# Minibinder replacements against a jacalin-type lectin domain

The target is a jacalin-type lectin domain-containing protein from Solanoideae.

Target sequence: MIKVGAVGNDYGSTWEEKGRGDVAGIFVAYSKDSIQSLQFLLYEDGNFVQSNKHGTHYCANFSAVVFNYPSEFLTSISGSYVNGEGLESIEFTTNKGSYGPFGQTTTYAKHFNFHLGNSNLFGGFHGTVSDSAVESIGIYLKPFVINLKDLRLKDEK

Starting binder: MKEEFEAELEKIKKMANTDWKIQLLKIFLDQLQEQLENKKEQVEELAGSEEGKKNPKEFKAYEKDMYELFGIMKELIAEFEKELAEVLAQ

All structures and binding outcomes here are computed predictions, untested by experiment.

## The start of helix 2

Round 1 makes W20K in binder helix 2, where tryptophan rests against target F48 and Y69. Predicted binding is far better than that of the starting design, and this variant becomes the reference. K20 still meets target F48 and adds a hydrogen bond to the F67 backbone. Lysine probably suits this edge because its stem covers the ring while its amine reaches a loop carbonyl.

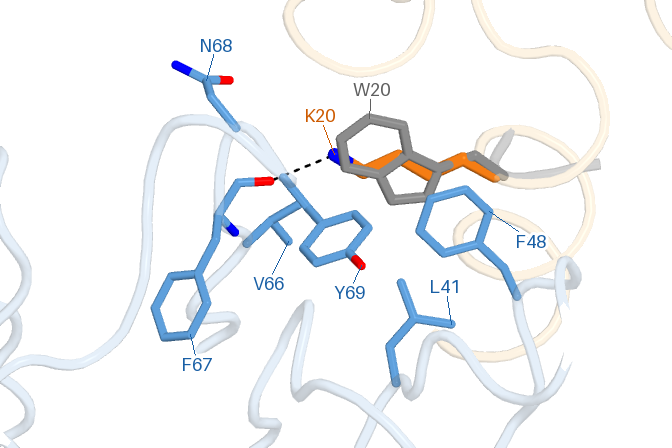
W20K near target F48, F67 and Y69, with the old side chain gray, the new one orange and target residues blue. In every panel, a dashed line is a polar contact in that particular model; the text counts only contacts that most of the models share.

Round 2 tries Q23Y in the same helix, where glutamine contacts target L41 and F48 and hydrogen-bonds to Q50. With it installed, the binder is predicted to be greatly inferior, so Q23 stays. No reliable pose emerges; the rigid ring may be too bulky here.

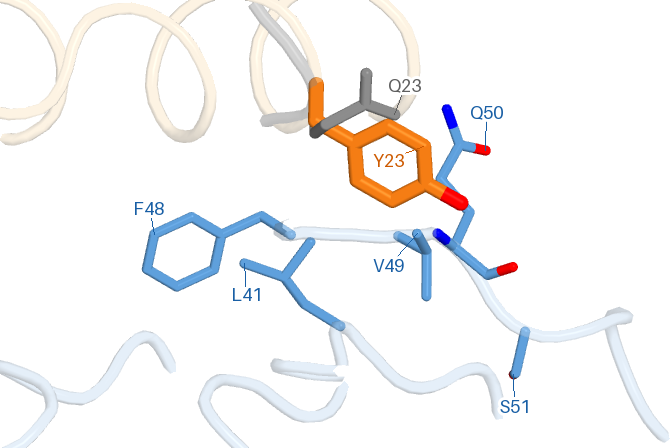
Q23Y laid onto the earlier design's pose, near target L41, F48 and Q50.

Round 3 makes N17D in the binder loop before helix 2, where asparagine touches target F48. The model suggests essentially unchanged recognition, and the reference stands. Aspartate keeps the contact, which apparently tolerates a charge on a similar shape.

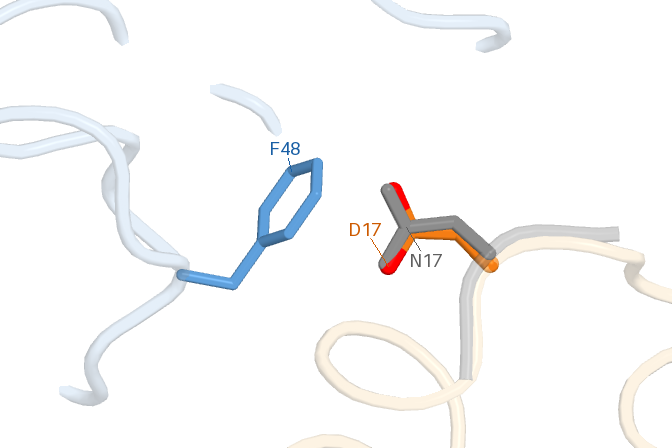
N17D beside target F48.

Round 4 combines D19S, K20M, K26W and Q42K along helix 2. D19 and K20 hydrogen-bond to the backbone of target F48 and F67 respectively, K26 grazes target Q50, and Q42 has no stable partner. With these in place, predicted binding falls steeply, and the set is dropped. The complex cannot be modelled with confidence. Lost backbone bonds may contribute, but no single replacement can be blamed.

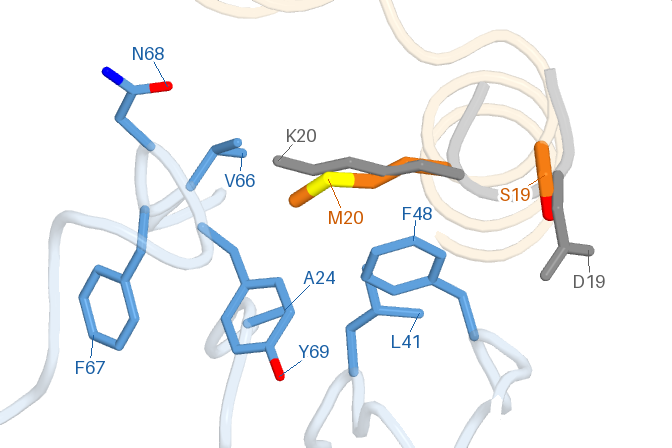
K20M and D19S near target F48, F67 and Y69.

## A distant loop and the face of helix 2

Round 5 makes N55D, in a binder loop with no lasting target contact. It is predicted to improve binding and joins the reference. D55 also stays off the target, while binder N38 gains contact with target H57. The contacts do not clearly explain the improvement.

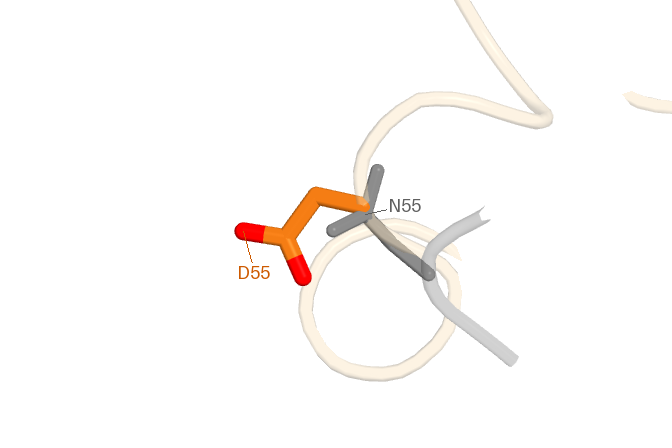
N55D, with no target residue close enough to draw.

Round 6 pairs N17L, at the loop contact with target F48, with F28A, which removes a helix 2 ring lying against target F62 and A64. Predicted binding is far worse than that of the reference, and neither is kept. No dependable pose is found. Alanine may leave a hydrophobic gap, though N17L could also be responsible.

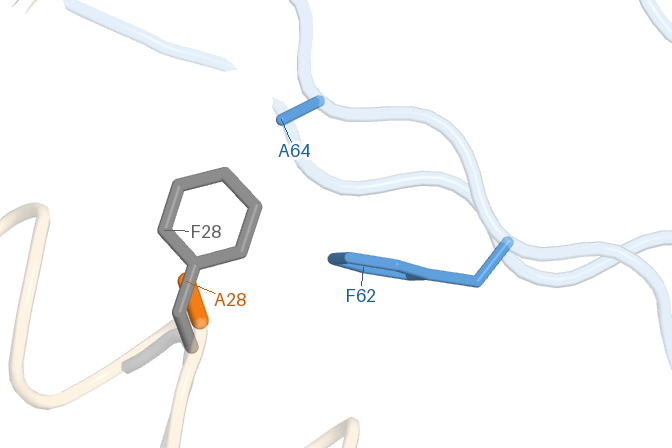
F28A near target F62 and A64.

Round 7 tries Q23P, where the binder's glutamine now leans on target F48. The resulting binder is predicted to be about equivalent, so the reference holds. Proline contacts target L41, F48 and V49, and binder I27 reaches target Q39, but binder D19 loses its backbone bond to target F48. These changes may cancel, and proline is often tolerated near a helix start.

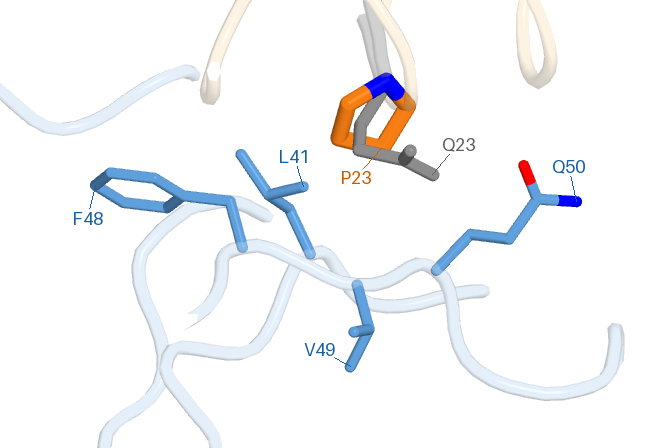
Q23P near target L41, F48 and V49.

Round 8 combines K20I and K39L in helix 2. K20 touches target F48 and bonds to the F67 backbone, while K39 has no consistent partner. The model suggests that the pair severely hinders recognition, and it is discarded. I20 keeps the F48 contact but cannot make the bond, and L39 stays free. Binder D19 loses its backbone bond too, and at target H57 a bond from binder E34 replaces contact from N38. The missing backbone bonds are a plausible cause.

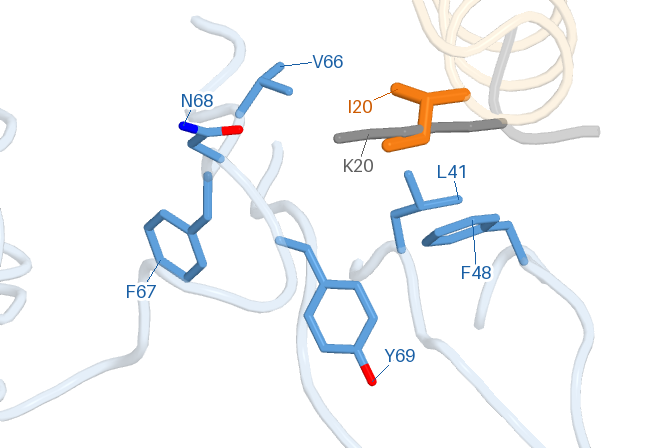
K20I near target F48 and F67.

## Helices 1 and 2 against the target's strands

Round 9 makes F28L and Q42E in helix 2. F28 lies against target F62 and A64, and Q42 only brushes target Y58. Predicted binding rises, and both enter the reference. L28 retains target F62, binder E8 now meets target A64, and E42 has no steady partner. A smaller hydrophobe may let helix 1 settle closer, although neither replacement is tested alone.

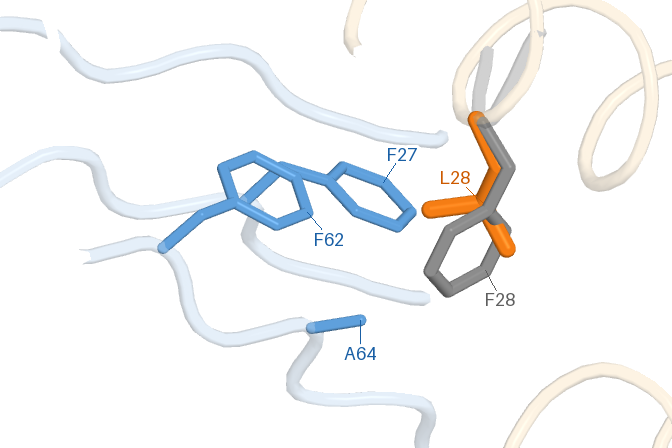
F28L near target F27, F62 and A64.

Round 10 introduces F5W, E8Y, L24Y and E63K. In helix 1, F5 touches target F62 and E8 touches target A64. L24 in helix 2 sits against target F27, L41 and V66, while E63 in helix 4 lacks a partner. The set is predicted to improve binding and is carried forward.

W5 and Y24 preserve the old contacts, and Y24 adds a hydrogen bond to the target A24 backbone. Y8 covers target S63 and A64, bonding to the latter's backbone, and K63 stays free. Binder K11 and K20 gain backbone bonds to target V66 and Y69 respectively. Better anchoring to the target's main chain may explain the gain, but the credit belongs to the set.

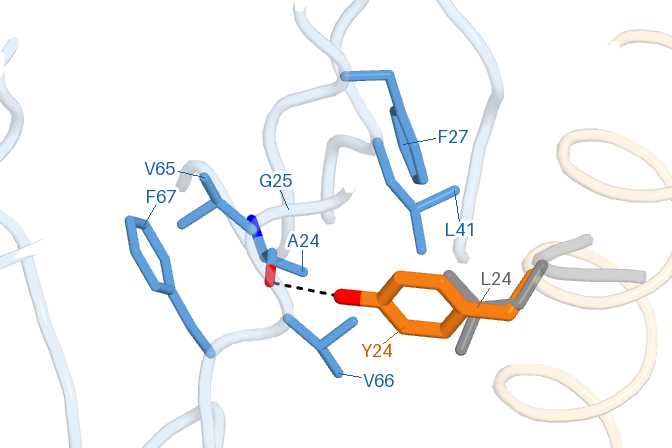
L24Y near target A24, F27, L41 and V66.

Round 11 makes Y8L, removing the binder's new tyrosine from target S63 and A64. Predicted binding is better than that of the reference, which this variant replaces. The pose shifts: L8 meets target V66, binder W5 reaches target A64, and binder E4 hydrogen-bonds to target S63. Binder D19 leaves target F48, and K11 stops packing against target V66. Leucine's compact, branched shape seems to allow a better seating of helix 1.

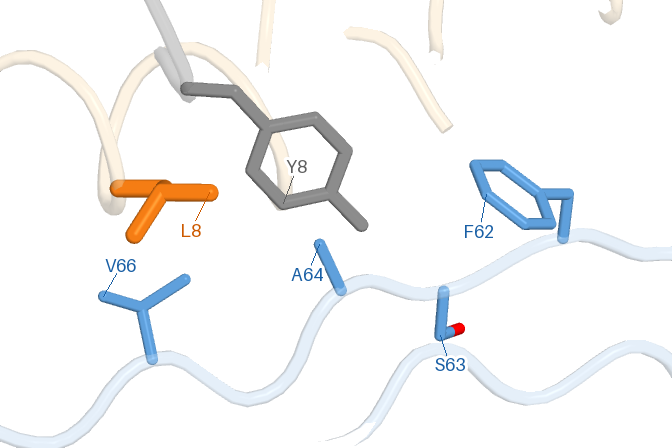
Y8L near target S63, A64 and V66.

Round 12 tries E4D, shortening the helix 1 glutamate that touches and bonds to target S63. The binder is predicted to be roughly equivalent, and E4 stays. D4 makes no lasting contact, so that bond appears dispensable on its own.

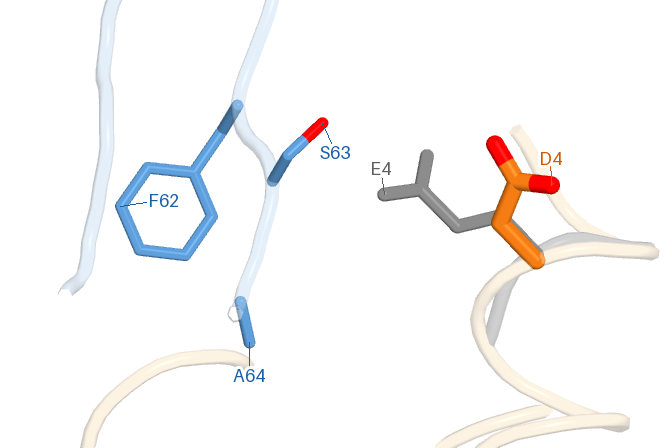
E4D near target S63.

Round 13 pairs L28S and Q35M in helix 2. L28 now rests on target F27 and V66, and Q35 on target F62. The model suggests much poorer recognition, so the reference stands. S28 loses contact and M35 moves to target C59. The pose shifts, taking binder E4 off target S63 and W5 off target A64. As with F28A, a small residue at 28 may leave the hydrophobic patch uncovered, though neither is tested alone.

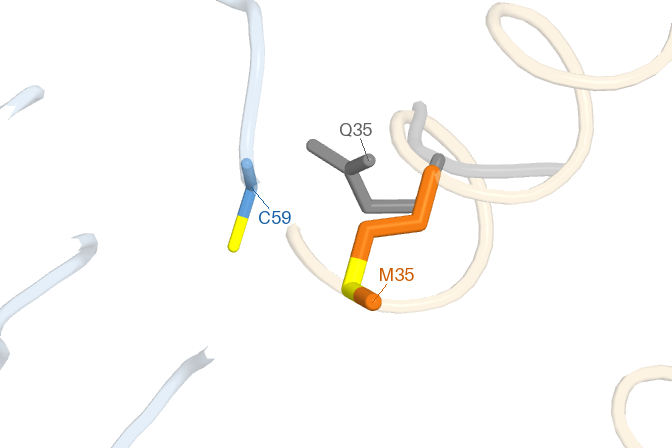
Q35M near target C59, with the old binder laid onto the new pose.

Round 14 makes Q23T, where the binder's glutamine now touches target F48 and bonds to its backbone. Predicted binding falls sharply, and Q23 is retained. Threonine keeps these interactions and adds target L41 and V49, yet the pose shifts and binder E4 and W5 again leave target S63 and A64. The local contacts do not explain the loss, since proline gained similar ones without penalty in an earlier reference.

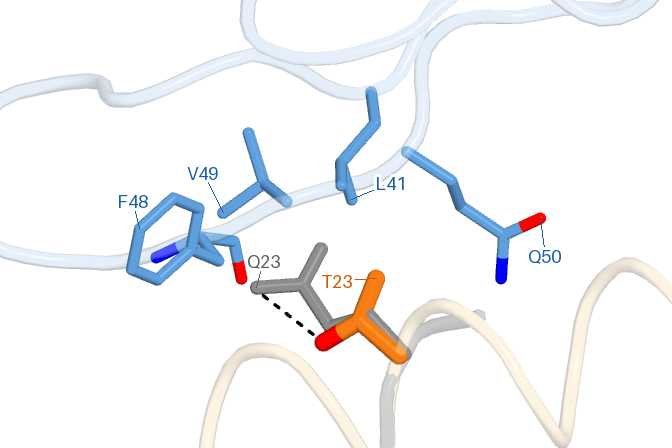
Q23T near target L41, F48 and V49, with the old binder laid onto the new pose.

## The target's loops and the region around V66

Round 15 combines K11L, Q23L, K39Y and E42V. K11 in helix 1 forms a salt bridge with target E72 and hydrogen-bonds to Y99 and the V66 backbone. Q23 and K39 bond to the backbone of target F48 and C59 respectively, and E42 is free. The set is predicted to impair binding severely and is dropped. In a shifted pose, L11 touches target V66, L23 meets target L41, F48 and V49, and Y39 and, marginally, V42 reach target C59. Nonpolar contact probably fails to repay the lost polar bonds.

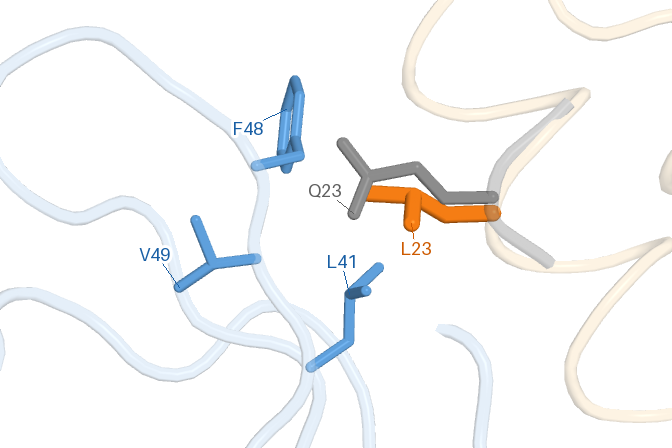
Q23L near target L41, F48 and V49, with the old binder laid onto the new pose.

Round 16 makes K11D, K20E, Q31T and N38D. Binder K11 holds target V66, E72 and Y99, and K20 now bonds to target N68 and the Y69 backbone. In helix 2, Q31 touches target F27 and F62 and bonds to Q39 and Q50, while N38 skims target H57. Predicted binding is far worse than that of the reference, which remains. No credible pose results. Acids at 11 and 20 would likely repel target E72 and fail to bond with backbone carbonyls, but their effects are not isolated.

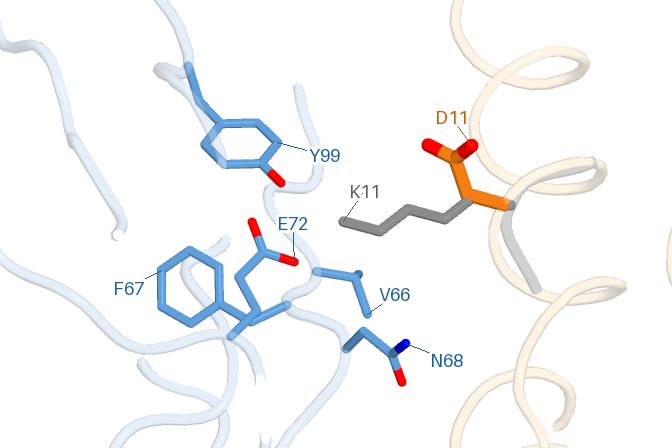
K11D laid onto the earlier design's pose, near target V66, E72 and Y99.

Round 17 tries L8M, where the binder's leucine contacts target V66. The binder is predicted to be much inferior, so L8 stays. Methionine reaches target F62 and A64 instead, and the pose shifts, detaching binder E4 from target S63 and W5 from target A64. Like the earlier tyrosine, this longer side chain occupies A64 and may keep W5 from it.

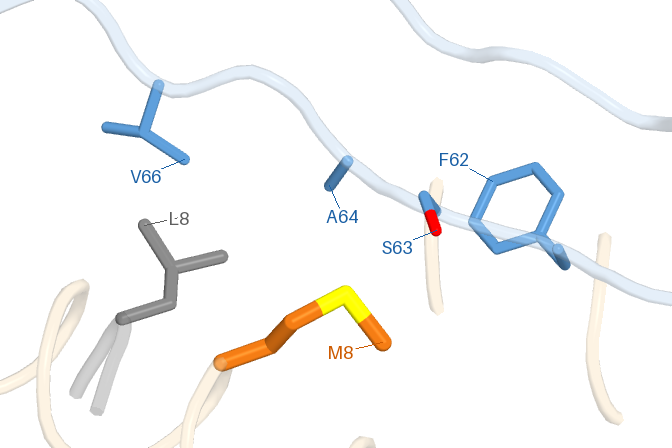
L8M near target F62, A64 and V66.

Round 18 makes K11I, replacing the binder lysine bonded to target V66, E72 and Y99. The model suggests that this hinders recognition, and K11 is kept. Isoleucine finds no stable partner, and binder Y24 loses contact with target L41. This lone replacement suggests that the lysine's reach and charge matter.

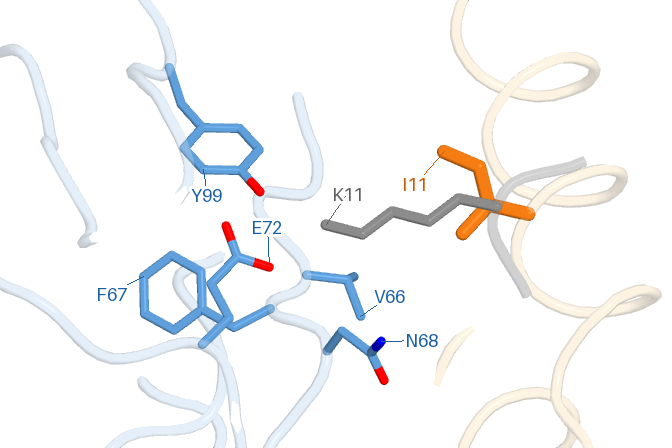
K11I near target V66, E72 and Y99.

## What the predictions favor

The best design comes from round 11 and carries F5W, E8L, W20K, L24Y, F28L, Q42E, N55D and E63K. Its interface is confidently modelled, and its predicted binding is far better than at the start.

Best sequence: MKEEWEALLEKIKKMANTDKKIQYLKILLDQLQEQLENKKEEVEELAGSEEGKKDPKEFKAYKKDMYELFGIMKELIAEFEKELAEVLAQ

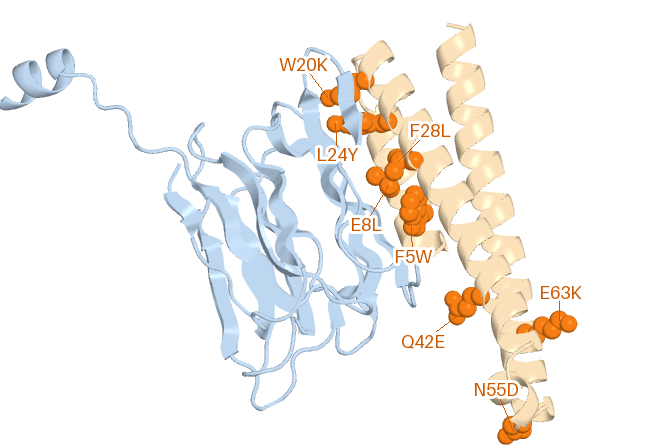
The whole final complex, with the target pale blue, the binder pale orange and side chains that differ from the start as orange spheres.

The predictions favor hydrophobic cover for target F27, L41, F48, F62, A64 and V66, supplied by binder W5, L8, Y24, I27 and L28. Shape matters: at position 8, leucine outperforms tyrosine and methionine.

Around this patch, they favor long polar side chains. Binder K11 reaches target E72, Y99 and the V66 backbone, and K20 reaches target N68 and the Y69 backbone. Binder Q23 and Q31 supply hydrogen bonds, E34 pairs with target K53, and K39 holds the target C59 backbone. Binder positions 4 and 17 tolerate aspartate.

They disfavor tyrosine or threonine at binder position 23 and isoleucine at 11. On the weaker evidence of combined replacements, they also argue against small residues at 28, acids at 11, and acidic or nonpolar substitutes for K20.